# Side-chain replacements in a nanobody against glutaredoxin

The starting design is a 126-residue nanobody modelled against a glutaredoxin from Aerococcaceae.

Target sequence: MKAILYYSDKCPDTPPFVEALKAQNIDYDSINIMASMKNLKEFLALRDQKEAFLPIKAAHQAGVPVLKWGDQFIFDLEELSDL

Starting nanobody: EVQLLESGGGEVQPGGSLRLSCAASGFTFSDYIMSWYRQAPGKQREWVSTIVRGGETYYAESVKGRFTISRDNAKNTLYLQMSSLRAEDTAVYYCAAKDGKSSSRSFLFPSKLRYWGQGTLVTVKP

Folding the sequences together gives this model.
């Protein structure tokens, strides 16, 4: 199953998250939500639709970086080592 | 009050070494993921290295093999040992702390997830 990283190139959390993905040898495609309105709308549809984002929205956070792995969403760097 | 105070910056020759420190107070240091960032004049801030609560370390490709991050939880201090320094390493270096107890599935929604230090200048000069 192919994982998808949604990220912003403006977010300081993105680089350490990417290095952790490399350390775990996780194969993924990247979507920069800042690169186009199409990418942003794709991400917002997930953010508005998926229960994993409820705490993110309540905290007024953007919700990136996040790894989508099937129906799982992984937001935390330390959780990547548990895959 | 949360406080992160960087020190150890200075001038160094190419190929030289420096050790940066970040003294932390106002939070439970061992609960935080600690990072170094840097910003050169006219450039955006760049991630350098991260050490997680369990001690695992991550590095930007540009510094791998030259920089070593470490932490001393007993002293509430984060370190960056820099070696083989190059002109491109010239920047203000910032300590950053992120609460490691935050989770995407938690009802705990602290708005204060990340703190920054004031920075320490590292200059690599011929």
């Amino acid at each position: 199953m192919k994982a998808i990283l949604y990220y912003s190139d403006k977010c300081p959390d993105t680089p350490p998250f990417v290095e952790a993905l490399k350390a775990q040898n996780i194969d993924y495609d990247s979507i920069n939500i800042m690169a186009s309105m199409k990418n942003l709308k794709e991400f917002l549809a997930l953010r508005d639709q998926k229960e994993a984002f409820l705490p993110i929205k309540a905290a007024h956070q953007a919700g990136v970086p996040v790894l989508k792995w099937g129906d799982q969403f992984i937001f935390d760097l330390e959780e990547l080592s548990d895959l | 009050e949360v406080q992160l105070l960087e020190s150890g910056g200075g001038e160094v020759q190419p190929g030289g070494s420096l050790r940066l420190s970040c003294a932390a107070s106002g939070f439970t240091f061992s609960d935080y993921i600690m990072s170094w960032y840097r910003q050169a004049p006219g450039k955006q801030r760049e991630w350098v290295s991260t050490i997680v609560r369990g001690g695992e370390t991550y590095y930007a490709e540009s510094v791998k093999g030259r920089f070593t991050i470490s932490r001393d939880n007993a002293k509430n201090t984060l370190y960056l040992q820099m070696s083989s320094l190059r002109a491109e390493d010239t920047a203000v270096y910032y300590c950053a702390a992120k609460d490691g107890k935050s989770s995407s599935r938690s009802f705990l929604f602290p708005s204060k997830l990340r703190y920054w230090g004031q920075g320490t200048l590292v200059t690599v000069k011929p």

Every structure and effect on binding here is a computed judgement, not a measurement. Residues are numbered sequentially along each chain, without an antibody numbering scheme.

The nanobody uses both its framework and its binding loops, the CDRs. Framework Tyr37 and Trp116 rest against target Pro12, while Trp47 covers target Pro15, Pro16 and Glu19. Ile33 in CDR1 and Val52 and Arg53 in CDR2 gather around target Glu78. In CDR3, Lys98 and Arg114 form salt bridges to target Asp13. Each variant is compared with the working design, the best sequence so far.

## 1. I33D/Y59F/F109H

With I33D/Y59F/F109H, predicted affinity is much lower. Binder Ile33 lies against target Glu78, so an aspartate there may be repelled. Binder Tyr59 and Phe109 have little contact to lose, but the variant has no reliable pose, and the three effects cannot be separated.

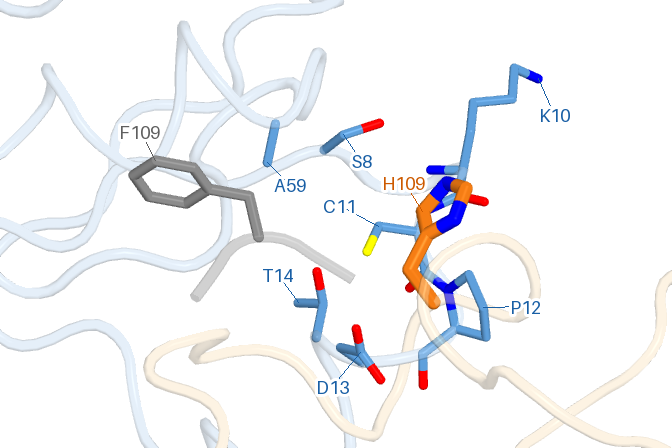
F109H is overlaid on the earlier pose, with the old side chain gray, the new one orange, and target residues including Cys11, Pro12 and Asp13 blue. Throughout, dashed lines are the polar contacts of just the one model drawn; the text follows the consensus of the predictions, so the two can differ.

## 2. R53H

R53H makes predicted binding much weaker. Binder Arg53 holds target Glu78 through a salt bridge and a backbone hydrogen bond. Histidine, shorter and mostly neutral, probably cannot maintain the charge pair, and the model no longer places the nanobody with confidence.

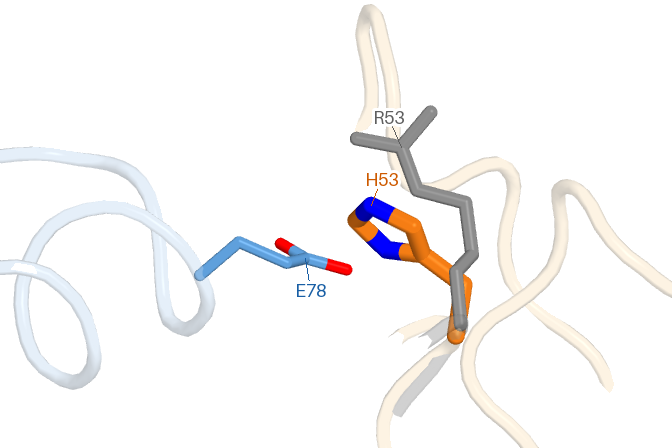
R53H is shown beside target Glu78.

## 3. R53K/F109R/R114K

The R53K/F109R/R114K variant comes out far behind in the prediction. Both lysines keep the charge but lose the branched arginine tips that pair with target Glu78 and Asp13. That geometry may matter, or the new CDR3 arginine may fit poorly; without a dependable pose, the cause stays open.

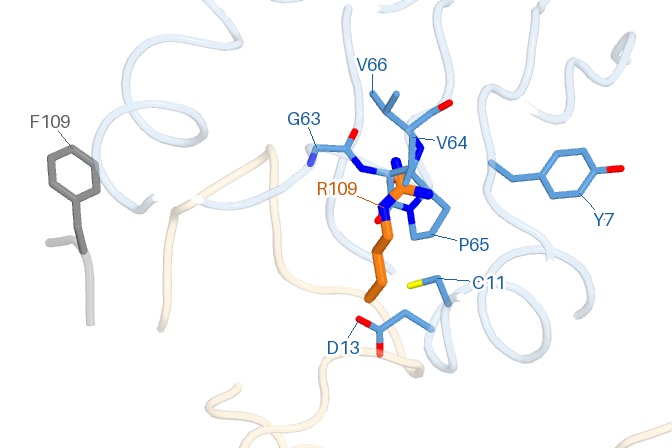
F109R is overlaid on the earlier pose near target Cys11, Asp13, Val64 and Pro65.

## 4. V52F

V52F is expected to hurt binding greatly. The binder's compact Val52 sits against target Glu78, where a phenyl ring may lack room. No convincing complex emerges to confirm this.

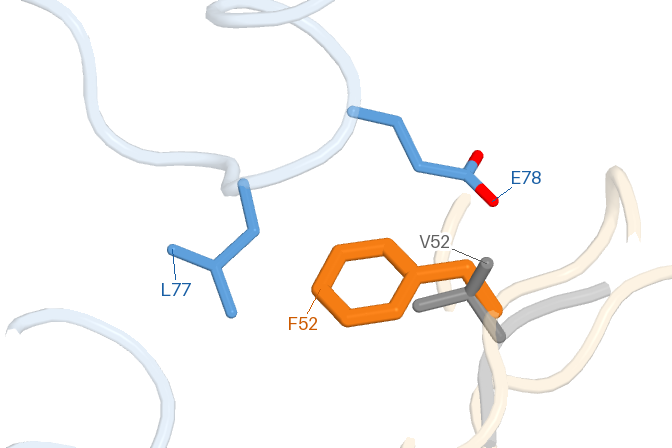
V52F is shown with target Leu77 and Glu78.

## 5. R114Y

R114Y leaves predicted affinity about the same. The salt bridge to target Asp13 gives way to a hydrogen bond, and the ring lies against target Pro12 and Asp13. The pose shifts, and binder Leu113 leaves target Gln61. Gains and losses appear to cancel, and the working design keeps arginine.

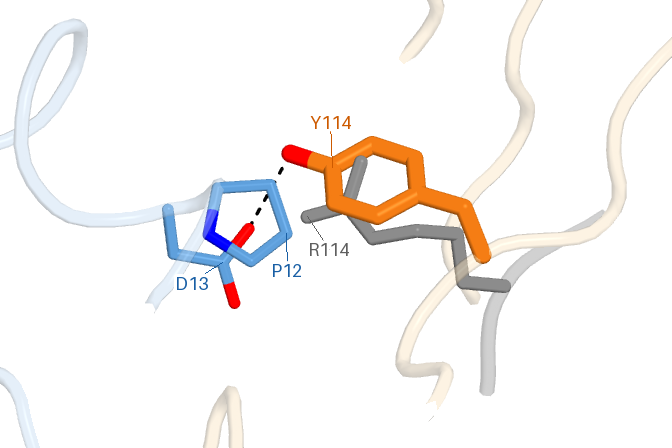
R114Y appears beside target Pro12 and Asp13.

## 6. T50Q/S104F/S106M

By the model, T50Q/S104F/S106M is much less likely to bind. Beforehand, binder Ser104 contacts target Phe75, while Thr50 and Ser106 only graze target Pro16 and Pro55, respectively. All three replacements add bulk and might crowd the interface, but the variant's placement is too uncertain to tell.

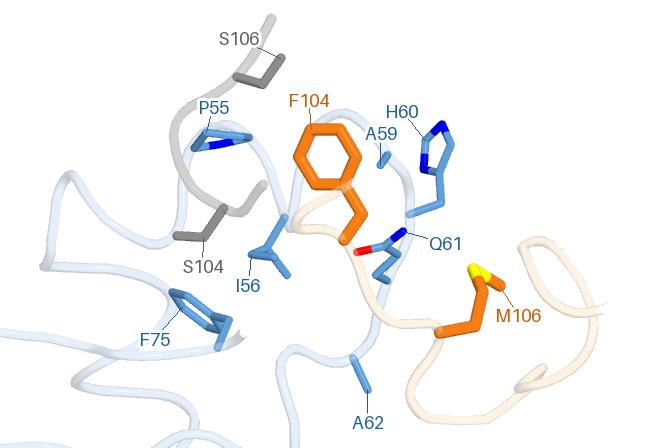
S104F and S106M are overlaid on the earlier pose near target Pro55, Gln61 and Phe75.

## 7. G100R

With G100R, predicted affinity is higher. The CDR3 glycine scarcely reaches target Glu78, whereas arginine forms salt bridges to both Glu78 and Glu79. A long, positive side chain suits this acidic helix, apparently outweighing the lost contact between binder Ser104 and target Phe75. G100R enters the working design.

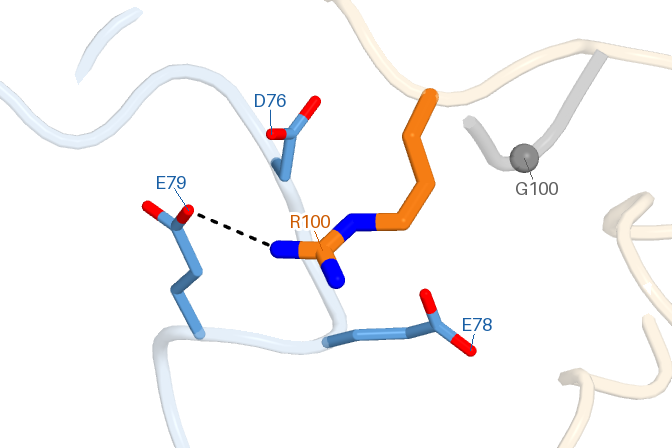
G100R is shown with target Asp76, Glu78 and Glu79.

## 8. K98T

Predicted binding is much weaker with K98T. Binder Lys98 lies against target Asp13 and pairs with its charge, which a short, neutral threonine cannot do. The model finds no reliable pose, suggesting that this working design depends on the lysine.

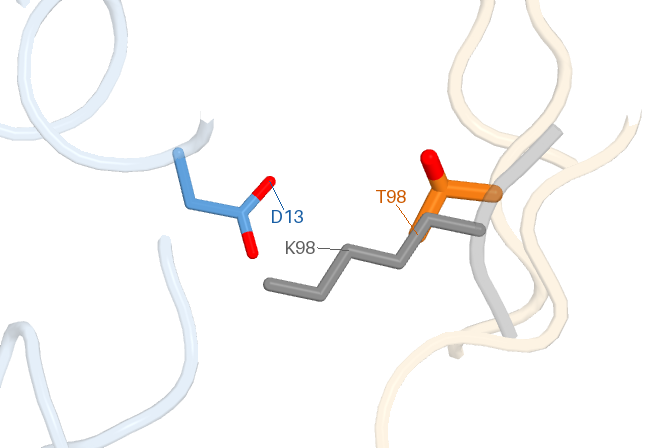
K98T appears beside target Asp13.

## 9. G54R

G54R comes out ahead in the prediction. The CDR2 glycine only brushes target Glu78. Arginine lies along that residue, makes hydrogen bonds involving both backbones, forms salt bridges to target Glu78 and Asp82, and hydrogen-bonds to target Ser81. The pose shifts and binder Ile33 loses its contact with target Glu78, a cost the new network seems to repay. The working design now carries G54R/G100R.

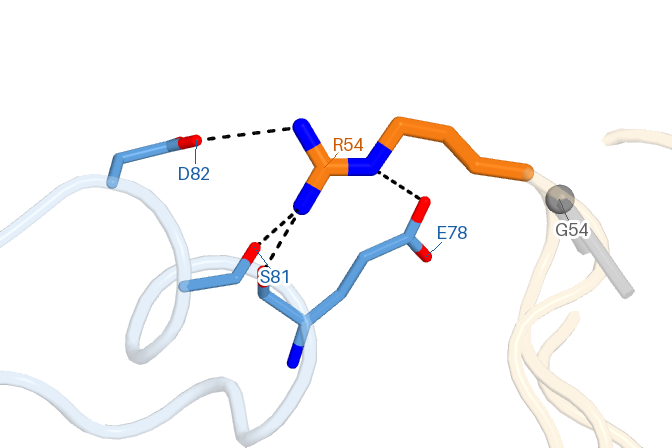
G54R is shown with target Glu78, Ser81 and Asp82.

## 10. R54Y

R54Y lowers predicted affinity. Tyrosine hardly meets target Glu78 and gives up the arginine's salt bridges and hydrogen bonds. Binder Ile33 and Phe107 gain contacts with target Glu78 and Ala58, while binder Tyr58 loses target Ala23. The added packing seems a poor exchange for charge pairing, and Arg54 stays.

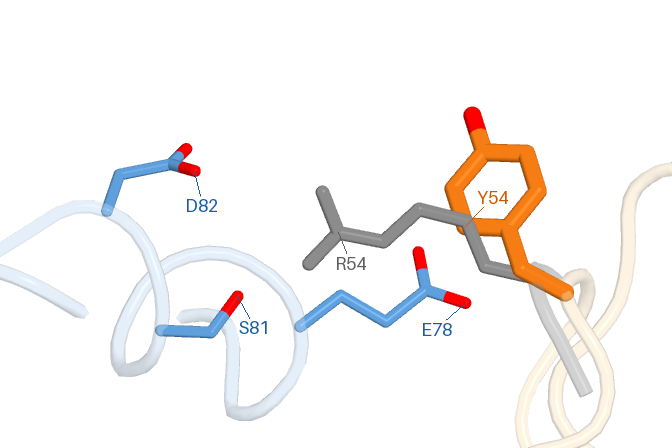
R54Y appears with target Glu78, Ser81 and Asp82.

## 11. R54G/R100G/P110E

The R54G/R100G/P110E variant has much weaker predicted binding. Restoring both glycines removes salt bridges from binder Arg54 to target Glu78 and Asp82, and from binder Arg100 to its current target partners, Asp76 and Glu79. The pose also shifts. Binder position 110 makes no consistent contact before or after, so the lost arginines are the likelier cause, though this is not isolated.

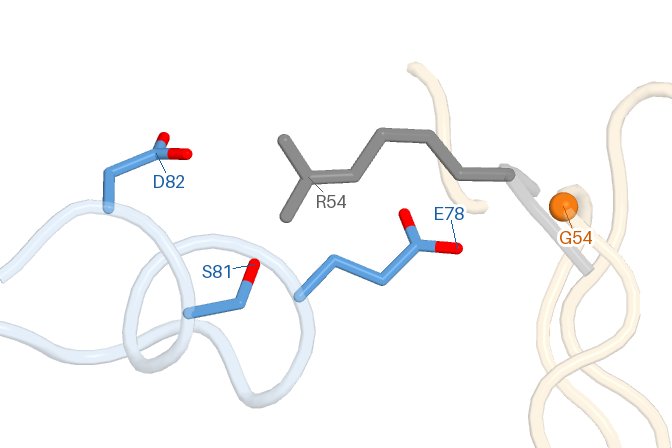
R54G is shown beside target Glu78, Ser81 and Asp82.

## 12. Y58H

Y58H is expected to hurt considerably. In CDR2, Tyr58 spans target Glu19, Ala20, Ala23 and Leu77, whereas histidine retains only Ala20 in a shifted pose. The smaller, more polar ring probably covers this largely nonpolar patch less well, and tyrosine is kept.

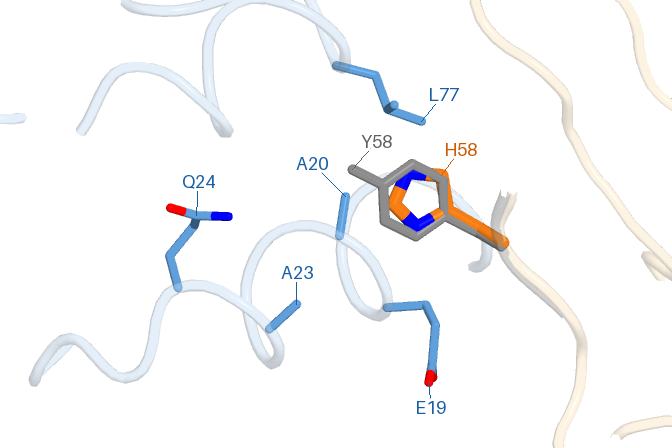
Y58H is shown with target Glu19, Ala20, Ala23, Gln24 and Leu77.

## 13. K98T/S102Y/S103R

With K98T/S102Y/S103R, predicted affinity is much higher. In CDR3, Ser102 only skims target Gln61, but Tyr102 settles against target Pro55, a favorable pairing of aromatic ring and proline. Binder Arg103, like the serine before it, just grazes that proline, and Thr98 gives up the salt bridge to target Asp13.

Elsewhere, binder Arg100 gains hydrogen bonds to the backbone of target Val64 and Pro65, although binder Asp99 approaches the like-charged target Asp76. K98T alone is strongly unfavorable in variant 8, so its effect may depend on the surrounding sequence, which now also includes Arg54. No single replacement can be credited, and all three join the working design.

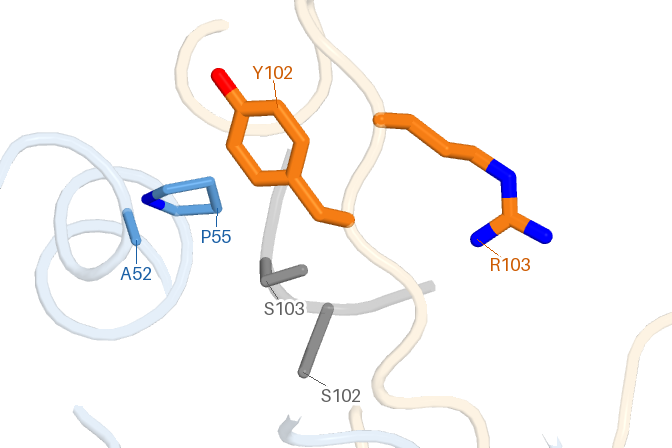
S102Y and S103R appear near target Ala52 and Pro55, with the old binder overlaid on the new pose.

## 14. V52R/R53N/P110F

V52R/R53N/P110F falls far behind in the prediction. In the working design, Val52 fits against target Leu77 and Glu78, Arg53 pairs with target Asp76 and Glu78, and Pro110 rests on target Ala58 and Ala59. Added bulk and a displaced charge could disturb all three sites, and no trustworthy pose remains to distinguish them.

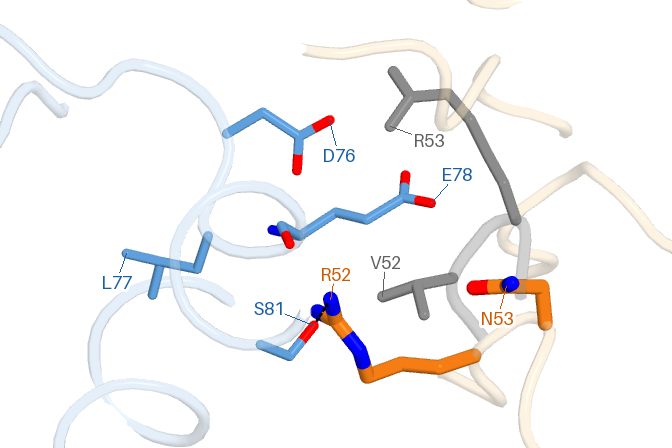
V52R and R53N are shown with target Asp76, Leu77, Glu78 and Ser81.

## 15. R114E

Predicted binding is weaker with R114E. The salt bridge to target Asp13 becomes a close approach of two negative charges. Since neutral tyrosine is tolerated here in the starting design, repulsion may matter more than the missing bridge. Arg114 is retained.

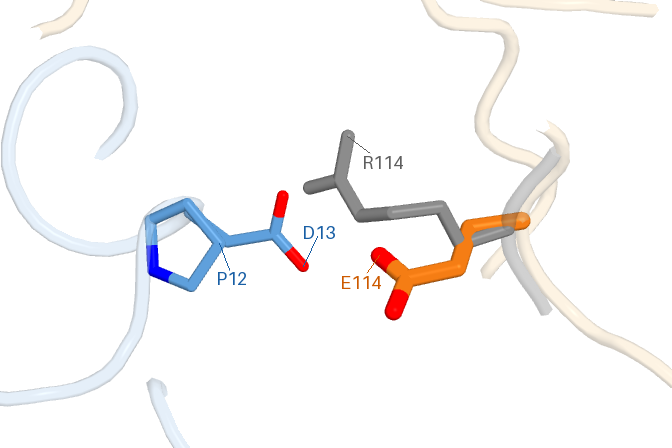
R114E appears beside target Pro12 and Asp13.

## 16. V52N

V52N makes the nanobody much less likely to bind, by the model. Asparagine is near valine in size but polar, probably a poor partner for target Leu77, and the complex cannot be placed reliably. Together with V52F, this suggests that the position needs both compactness and nonpolar character.

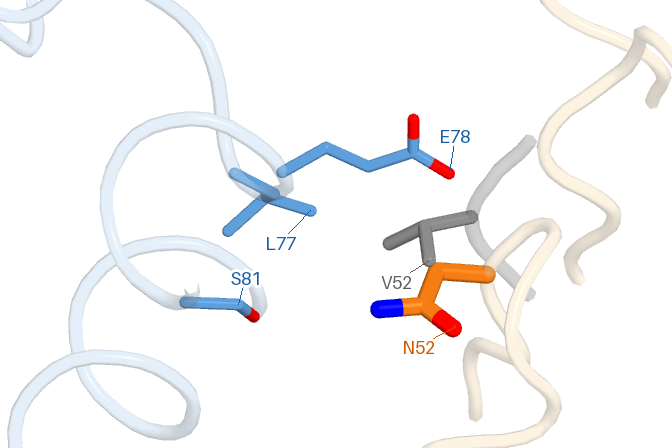
V52N is shown with target Leu77, Glu78 and Ser81.

## 17. R54G/R100G/P110E

Applied to the current working design, R54G/R100G/P110E gives much lower predicted affinity. Binder Gly54 keeps only a backbone hydrogen bond to target Glu78. Gly100 loses the arginine's contacts with target Val64, Pro65, Phe75 and Asp76, and Glu110 loses the proline's packing against target Ala58 and Ala59. Each loss may contribute, and none of the replacements is kept.

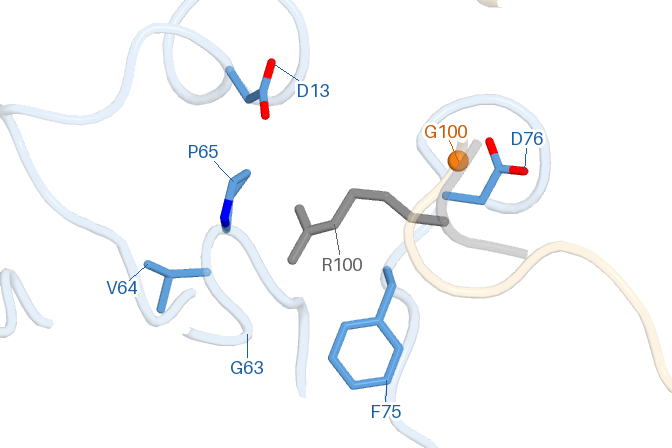
R100G is shown with target residues including Val64, Pro65, Phe75 and Asp76.

## The final design

The best design overall carries G54R/K98T/G100R/S102Y/S103R. Its interface is confidently modelled, and its predicted binding is much stronger than that of the starting design.

Final nanobody: EVQLLESGGGEVQPGGSLRLSCAASGFTFSDYIMSWYRQAPGKQREWVSTIVRRGETYYAESVKGRFTISRDNAKNTLYLQMSSLRAEDTAVYYCAATDRKYRSRSFLFPSKLRYWGQGTLVTVKP

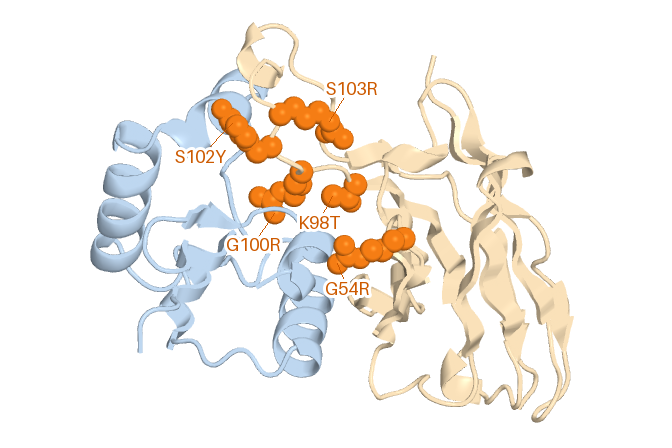
The final complex shows the target in pale blue and the binder in pale orange, with side chains that differ from the start as orange spheres.

## What this target wants from a binder

The predictions favor arginines at binder positions 53, 54 and 100, facing the acidic stretch from target Asp76 to Asp82. In the final model the first two form salt bridges, while Arg100 works through packing and hydrogen bonds. Beside them, the predictions prefer a compact, nonpolar valine at 52 and a broad tyrosine ring at 58, both touching target Leu77.

In CDR3, Thr98, Tyr102 and Arg103 are favored as a set, with the tyrosine on target Pro55. Position 114 suits a hydrogen-bond donor for target Asp13, either arginine or, in the starting design, tyrosine. Framework Tyr37, Trp47 and Trp116 cover the target's prolines at 12, 15 and 16, although no variant tests them.

The changes to avoid, according to the predictions, are bulk or polarity at binder position 52, histidine at 58, loss of the arginines facing the acidic stretch, and a negative charge beside target Asp13.